Tuning a minibinder against phosphohistidine phosphatase

The starting design is a 76-residue minibinder that lays its third strand alongside a strand of its target, phosphohistidine phosphatase, and rests its second helix on the neighbouring surface. All structures and outcomes here are computer predictions, with nothing measured in a lab.

Target sequence: MRHAKAEKDSESGEDFDRVLAPRGREEARSVAEALKAYGVKPDFALVSSAARTQGTFEEVKAVLGDIPALVSEDFYNAGSEALRRAVEAHENDGQCLIVVAHNPGLQYLVAEYLFEGAAGPDITDKVRSNYPTATATVFEIDAAGRPIYDGIYLAK

Starting design: SEENKRRLKKVKELVKEFLERKGLPYKLRGVSGDSPNDVDVWVKELKLEDARELIKFLMERGLAPVVDNRKEDEPP

This is the structural model for those sequences.
């Protein structure tokens, strides 16, 4: 899941400290409601330490309930390779992992998974061209360990 | 509440015990939480493997821990 819409600036002047905008909280909640309605039940989370990713995760928990998590600065603006290593290190820690992180690294990882799961060019090209705030993409890992595309949820 | 304070104290002792076995008791910075199973644990610069093991240790005890692994000493 990409963090929701954040304020343009922070009180500290640091990008790390930009909080969610009021609309960003609504975005995160709307996507979490869609995940709930689809029956997605995250039981572990990897969350960037940035204020906007933590704020997004708080809205997710408000809808989906308590989720055990690792919050780490290692995920702050992490590239797709670093995110993939973290996902793979935690693949056996639950039944459904949610990752709350940043573009472009998250966008690239989603596109890589879509390609590996042979989701087809339409969704893969759409994700490569644009991956908006609060967007969540769901993959089901098959018996061969391949990430099979199982839906995309955009903020309304 | 008094019950929540006792729970948080117990969680803090569990985290200290876990970290002491690793030789890292000084890395615990704080524990908080408002609900029975939701506990926020702030630690300084744990290795990813140690943070993962801490989370599993707490989950095995029926908790939903949020482990915040930070480089800084001050709370977020």
């Amino acid at each position: 899941m990409r963090h929701a819409k954040a304020e343009k600036d922070s009180e500290s002047g640091e990008d790390f400290d930009r909080v969610l905008a009021p609309r960003g909280r609504e975005e995160a909640r709307s996507v979490a409601e869609a995940l709930k309605a689809y029956g997605v039940k995250p039981d572990f989370a990897l969350v960037s330490s940035a204020a906007r990713t933590q704020g997004t995760f708080e809205e997710v928990k408000a809808v989906l309930g308590d989720i055990p998590a690792l919050v780490s600065e290692d995920f702050y603006n992490a590239g797709s390779e670093a995110l993939r290593r973290a996902v793979e290190a935690h693949e056996n820690d639950g039944q459904c992992l949610i990752v709350v992180a940043h573009n472009p690294g998250l966008q690239y990882l989603v596109a890589e998974y879509l390609f590996e799961g042979a989701a087809g060019p339409d969704i893969t090209d759409k994700v490569r061209s644009n991956y908006p705030t609060a967007t969540a993409t769901v993959f089901e890992i098959d018996a061969a360990g391949r990430p099979i595309y199982d839906g995309i949820y955009l903020a309304k | 509440s008094e019950e929540n304070k006792r729970r948080l104290k117990k969680v803090k002792e569990l985290v200290k015990e876990f970290l002491e076995r690793k030789g890292l008791p000084y890395k615990l910075r704080g524990v908080s939480g408002d609900s029975p199973n939701d506990v926020d644990v702030w630690v300084k610069e744990l290795k990813l493997e140690d943070a993962r093991e801490l989370i599993k240790f707490l989950m095995e005890r029926g908790l939903a821990p949020v482990v915040d692994n930070r480089k800084e000493d001050e709370p977020p």

Backbone hydrogen bonds join binder P65, V67 and N69 to target A69 and V71. From the binder's helix, I55 lies against target F44 and L70, M59 meets target P68, and R52 forms a salt bridge with target D93. Each variant is built on and compared with the best design so far, called the current lead.

What does R29K do in the binder's first strand? The variant ranks about the same, and the starting design remains the current lead. The swap keeps the positive charge, and neither arginine nor lysine holds a contact with the target.

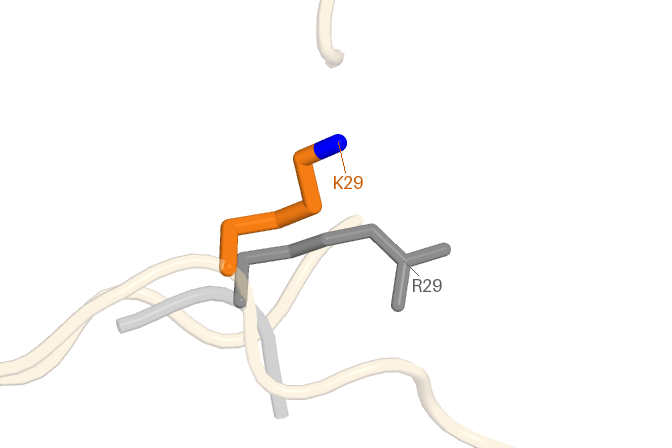
Binder swap R29K, old side chain gray and new orange, with no target residue (blue in these close-ups) near enough to draw. Each close-up shows one of several predicted models, with close polar atoms joined by dashes; the discussion ignores those that don't recur across predictions.

How does M59T, in the second helix, fare? It leaves the ranking essentially unchanged and is not kept. Methionine rests on target P68, while the shorter threonine only grazes it, which suggests that close packing here is dispensable.

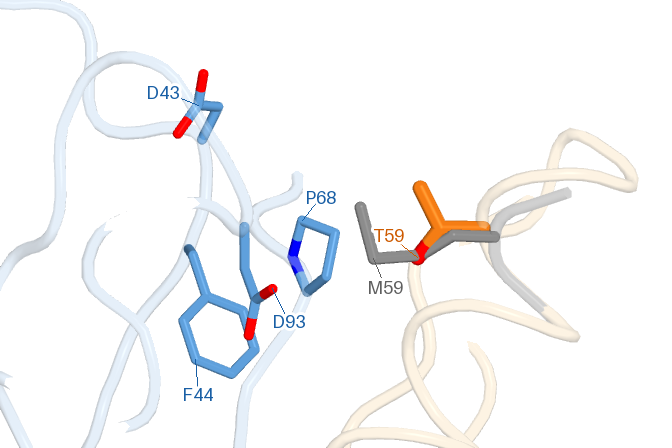
Binder swap M59T beside target F44, P68 and D93.

What happens with D40Y, L48N, A64S and P76L together? This variant ranks better and becomes the current lead. In the second helix, leucine 48 hardly reaches target L70, whereas asparagine sits against it and hydrogen bonds to target S72 and D74. An amide plausibly suits this polar patch, though no variant tests that swap alone. Serine 64 loosens alanine's packing on target P68, and binder Y40 and L76 just brush target Q54. Elsewhere, binder R70 settles against target E73, and binder R52 loses its hydrogen bond to the backbone of target A89.

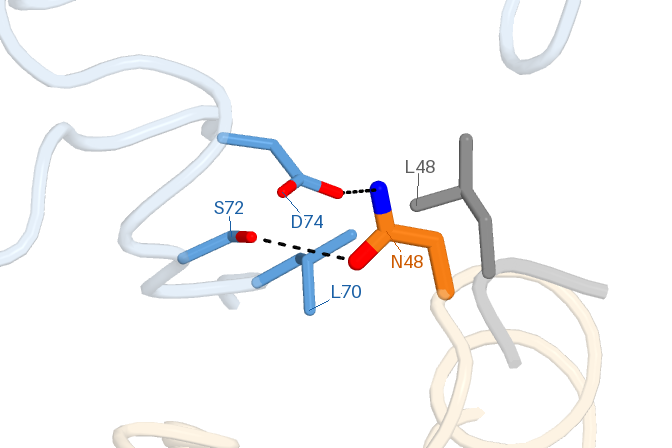
Binder swap L48N beside target L70, S72 and D74.

Where does the combination of N48D, R52K, V66E and V67I land? It ranks far worse and is dropped. No reliable bound arrangement emerges, so only the old contacts offer clues. Aspartate 48 would bring a negative charge beside target D74, and glutamate 66 would put one where valine covers target A69. Lysine 52 shortens the reach toward target D93, and isoleucine 67 adds bulk to the paired strand. Any of these could contribute.

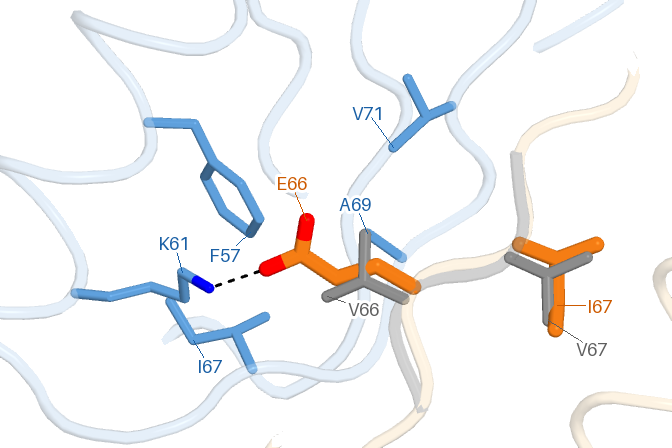
Binder swaps V66E and V67I near target F57, A69 and V71.

Does K16E, a charge reversal in the first helix, matter? The variant ranks about level with the current lead and is set aside. Neither side chain engages the target, consistent with a position outside the interface.

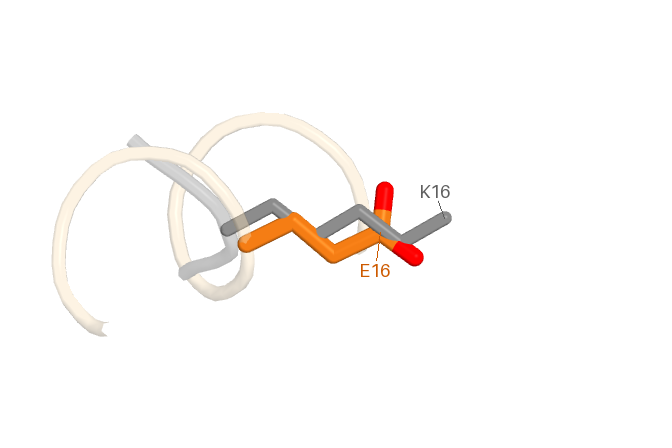
Binder swap K16E, with no target residue close enough to show.

What about D38K in the second strand? The design ranks far worse, so aspartate stays. In the current lead, binder D38 forms a salt bridge with target K61 while lying against the like-charged target D66. Lysine reverses the arrangement, pairing with D66 and placing its positive charge near K61. The pairing with K61 may be the more valuable, though the contacts alone do not explain so large a fall.

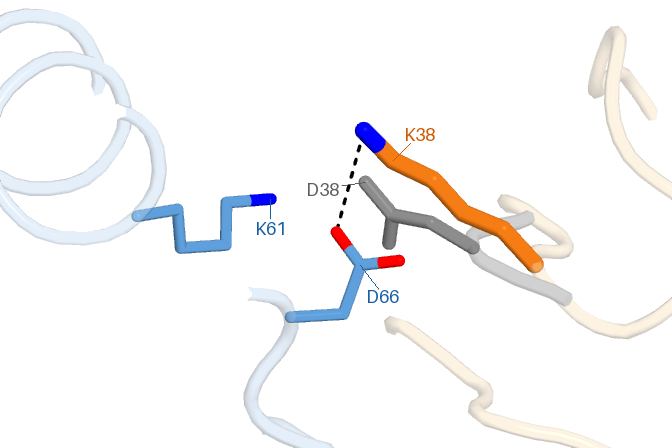
Binder swap D38K with target K61 and D66.

How do R52P, I55V, S64Q and D68T play out? Together they rank far worse and are discarded, with the binder's placement left uncertain. Proline removes the arginine that meets target H90 and D93 and, lacking a backbone NH, may distort the helix. Valine offers target F44 and L70 less hydrophobic surface than isoleucine. The strand swaps alter side chains near target P68 and V71, so the blame cannot be assigned to one position.

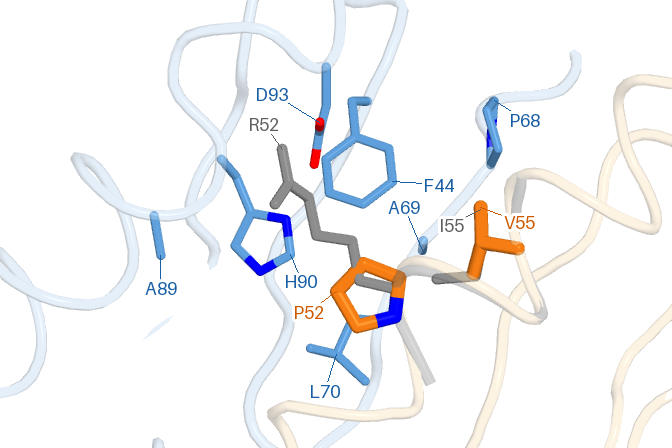
Binder swaps I55V and R52P, laid onto the earlier design's pose, near target F44, L70, H90 and D93.

What follows from R70E, in the loop after the third strand? This swap alone ranks far worse and is rejected. Arginine lies against target E73, and with glutamate the complex has no dependable predicted geometry. A likely reason is repulsion, since a negative side chain replaces a positive one next to an acidic part of the target.

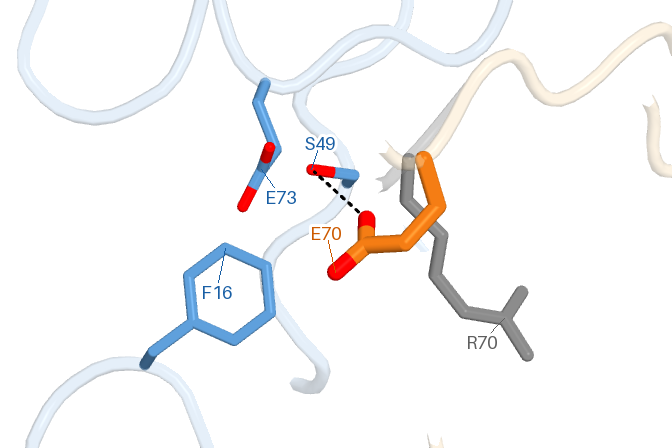
Binder swap R70E with target F16, S49 and E73.

And V66D, within the third strand? It ranks far worse, so the current lead keeps valine, which packs against target A69 amid the backbone pairing. The aspartate variant cannot be placed with confidence. Burying a carboxylate is costly, and aspartate favors strand geometry much less than valine does, so either effect could undermine the pairing.

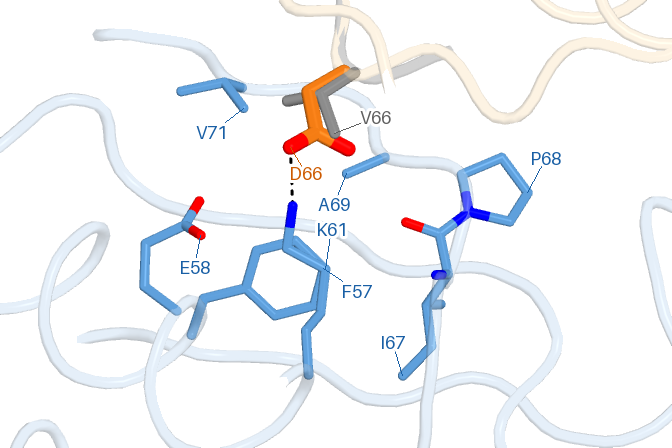
Binder swap V66D near target F57, E58, A69 and V71.

What comes of N37D, S64A and L76P? The variant ranks worse and is not carried forward. The latter two swaps restore starting residues: alanine 64 regains its packing on target P68, and proline 76 gives up leucine's light touch on target Q54. Binder residue 37 skims target D66 in either form, but aspartate adds a like charge there. That repulsion is a possible cause, although these faint contacts do not settle the matter.

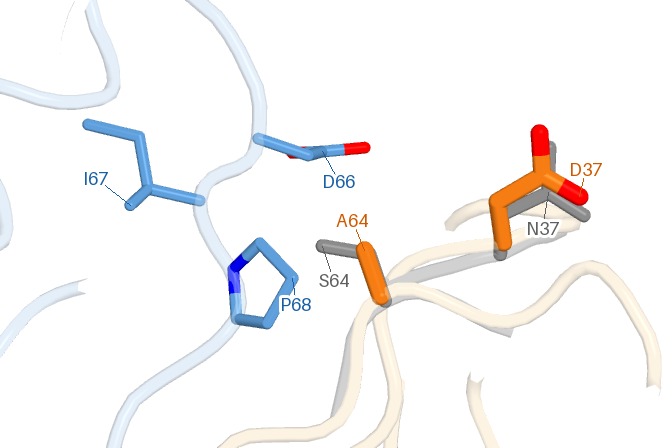
Binder swaps S64A and N37D beside target D66, I67 and P68.

How does K16E do when joined by E45D and L46A? The trio ranks better, and all three swaps enter the current lead. None of these positions has a lasting target contact before or after, so the interface does not explain the gain. Since K16E alone makes little difference, the shorter loop side chains at binder 45 and 46, or the combination, may act through the binder's own fold.

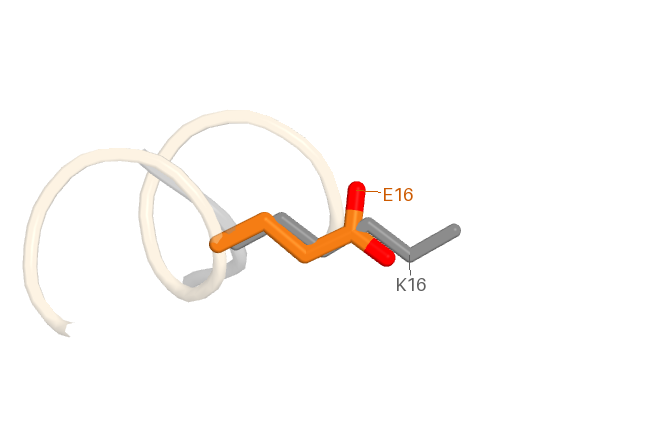
Binder swap K16E, with no target residue within drawing range.

What is the effect of E72S in the binder's tail loop? It ranks better and joins the current lead. Both glutamate and serine make only glancing contact with target E73. Removing a negative charge near that acidic residue probably eases repulsion, which can act without close packing. This reading agrees with R70E, where adding negative charge to the same loop is costly.

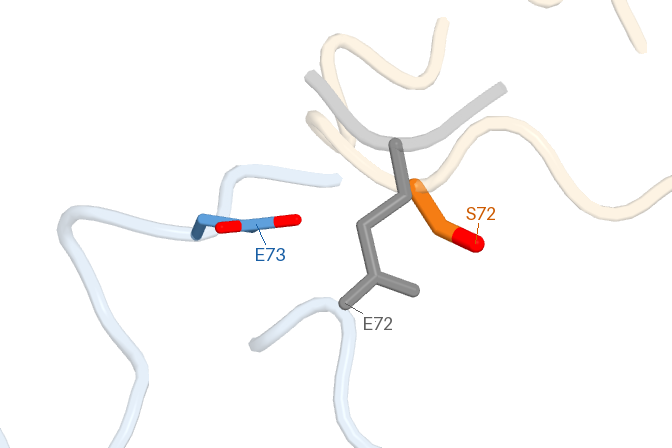
Binder swap E72S beside target E73.

How does the design respond to N37Y, I55M and P65M? It ranks far worse, with no convincing bound position, and the current lead stands. Flexible methionine replaces both the branched isoleucine on target F44 and L70 and the rigid proline whose backbone bonds to target A69. Tyrosine adds bulk near target D66. A loss of preformed shape is plausible, but the swaps are not tested separately.

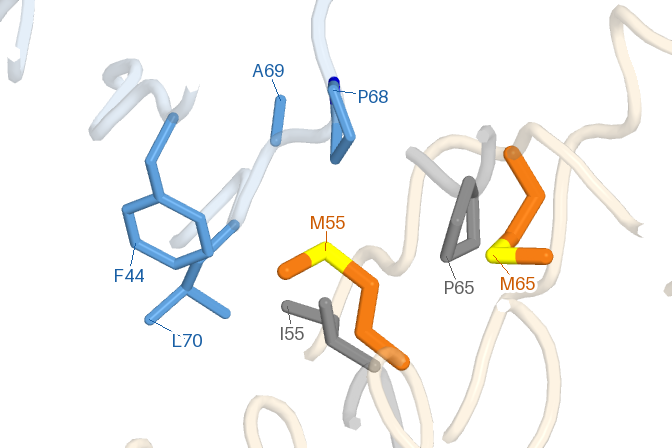
Binder swaps I55M and P65M near target F44, P68, A69 and L70.

Does S32A, in the first strand, change anything? The ranking holds roughly steady, and serine is retained. Neither residue makes a steady contact with the target, so the lost hydroxyl has no evident job at the interface.

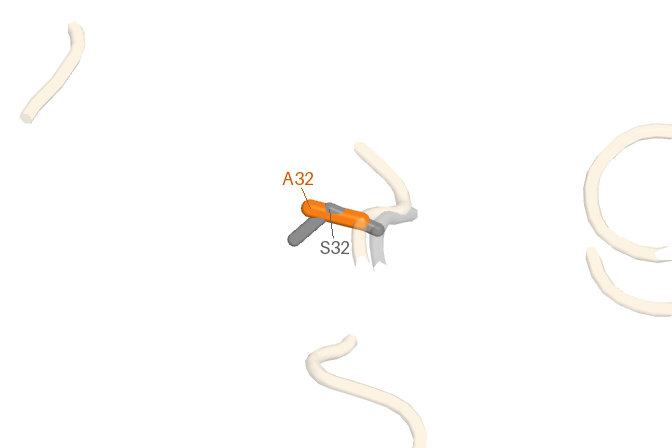
Binder swap S32A, with no target residue near enough to appear.

What do D38P, N48E and D68Q bring? This variant ranks far worse and is left behind. Proline 38 still touches target D66 but loses the salt bridge to target K61. Glutamate 48 stays on target L70, yet trades hydrogen bonds to target S72 and D74 for one to target H90 and puts its charge near D74. Binder N69 also loses hold of target S72. New hydrogen bonds form, from glutamine 68 to target Q54 and from binder Y40 to target E58 and K61, but they apparently cannot offset the losses.

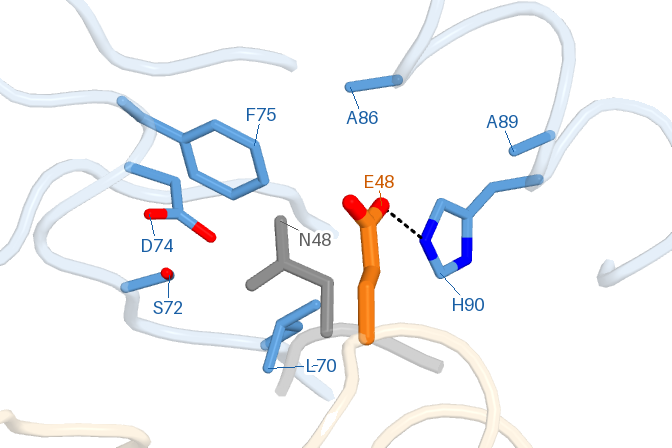
Binder swap N48E among target L70, S72, D74 and H90.

Where do D38P, P65N, V66A and R70K leave the design? It ranks far worse, and none of the swaps is kept. The predicted complex is too uncertain to read new contacts from. Proline 38 cannot form the salt bridge to target K61, asparagine 65 frees a constrained backbone, and alanine 66 offers target A69 less surface. Lysine 70 preserves the charge beside target E73 but changes its shape. Their individual shares are unknown.

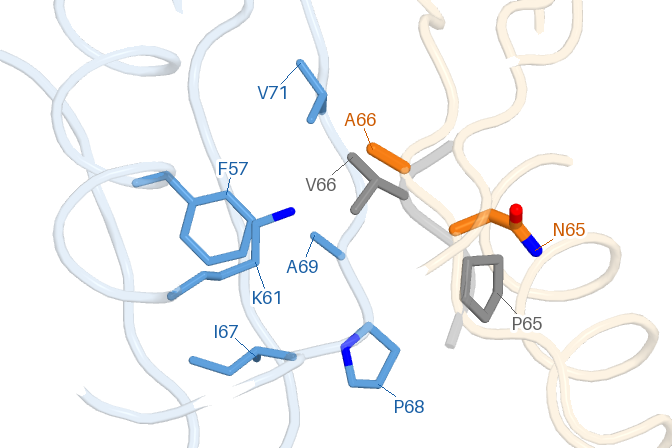
Binder swaps V66A and P65N, laid onto the earlier design's pose, near target F57, P68, A69 and V71.

The best design overall carries K16E, D40Y, E45D, L46A, L48N, A64S, E72S and P76L. It ranks far better than the start, and its interface is predicted with confidence.

Final design: SEENKRRLKKVKELVEEFLERKGLPYKLRGVSGDSPNDVYVWVKDAKNEDARELIKFLMERGLSPVVDNRKSDEPL

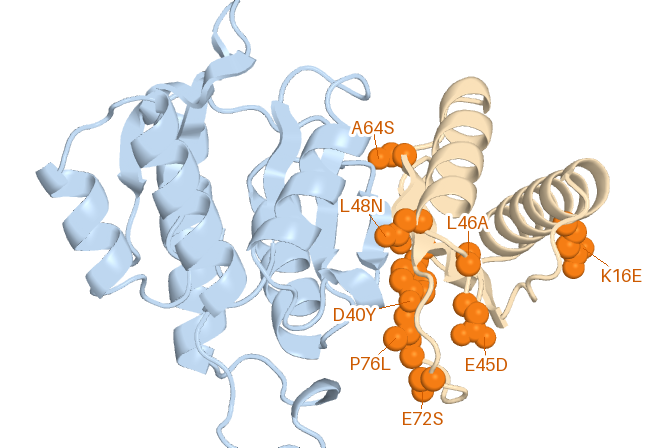
The whole final complex, with the target pale blue, the binder pale orange and side chains that differ from the start as orange spheres.

The predictions favor a binder that pairs its backbone with target A69 and V71 through positions 65, 67 and 69, with a hydrophobic, strand-friendly valine at 66. On the binder's helix, the favored design has neutral asparagine at 48 to hydrogen bond with target S72 and D74, isoleucine at 55 on target F44 and L70, and positive R52 and K56 paired with target D93. Of those helix positions, 48, 52 and 55 are varied only in groups, and 56 not at all. Binder position 59 tolerates a smaller side chain.

Around that core, the predictions prefer aspartate at binder 38 facing target K61, and arginine at binder 70 with neutral serine at 72 near target E73. They argue against lysine at binder 38, against acidic side chains at 66, 70, 72 and probably 48, and more tentatively against proline at 38 or 52.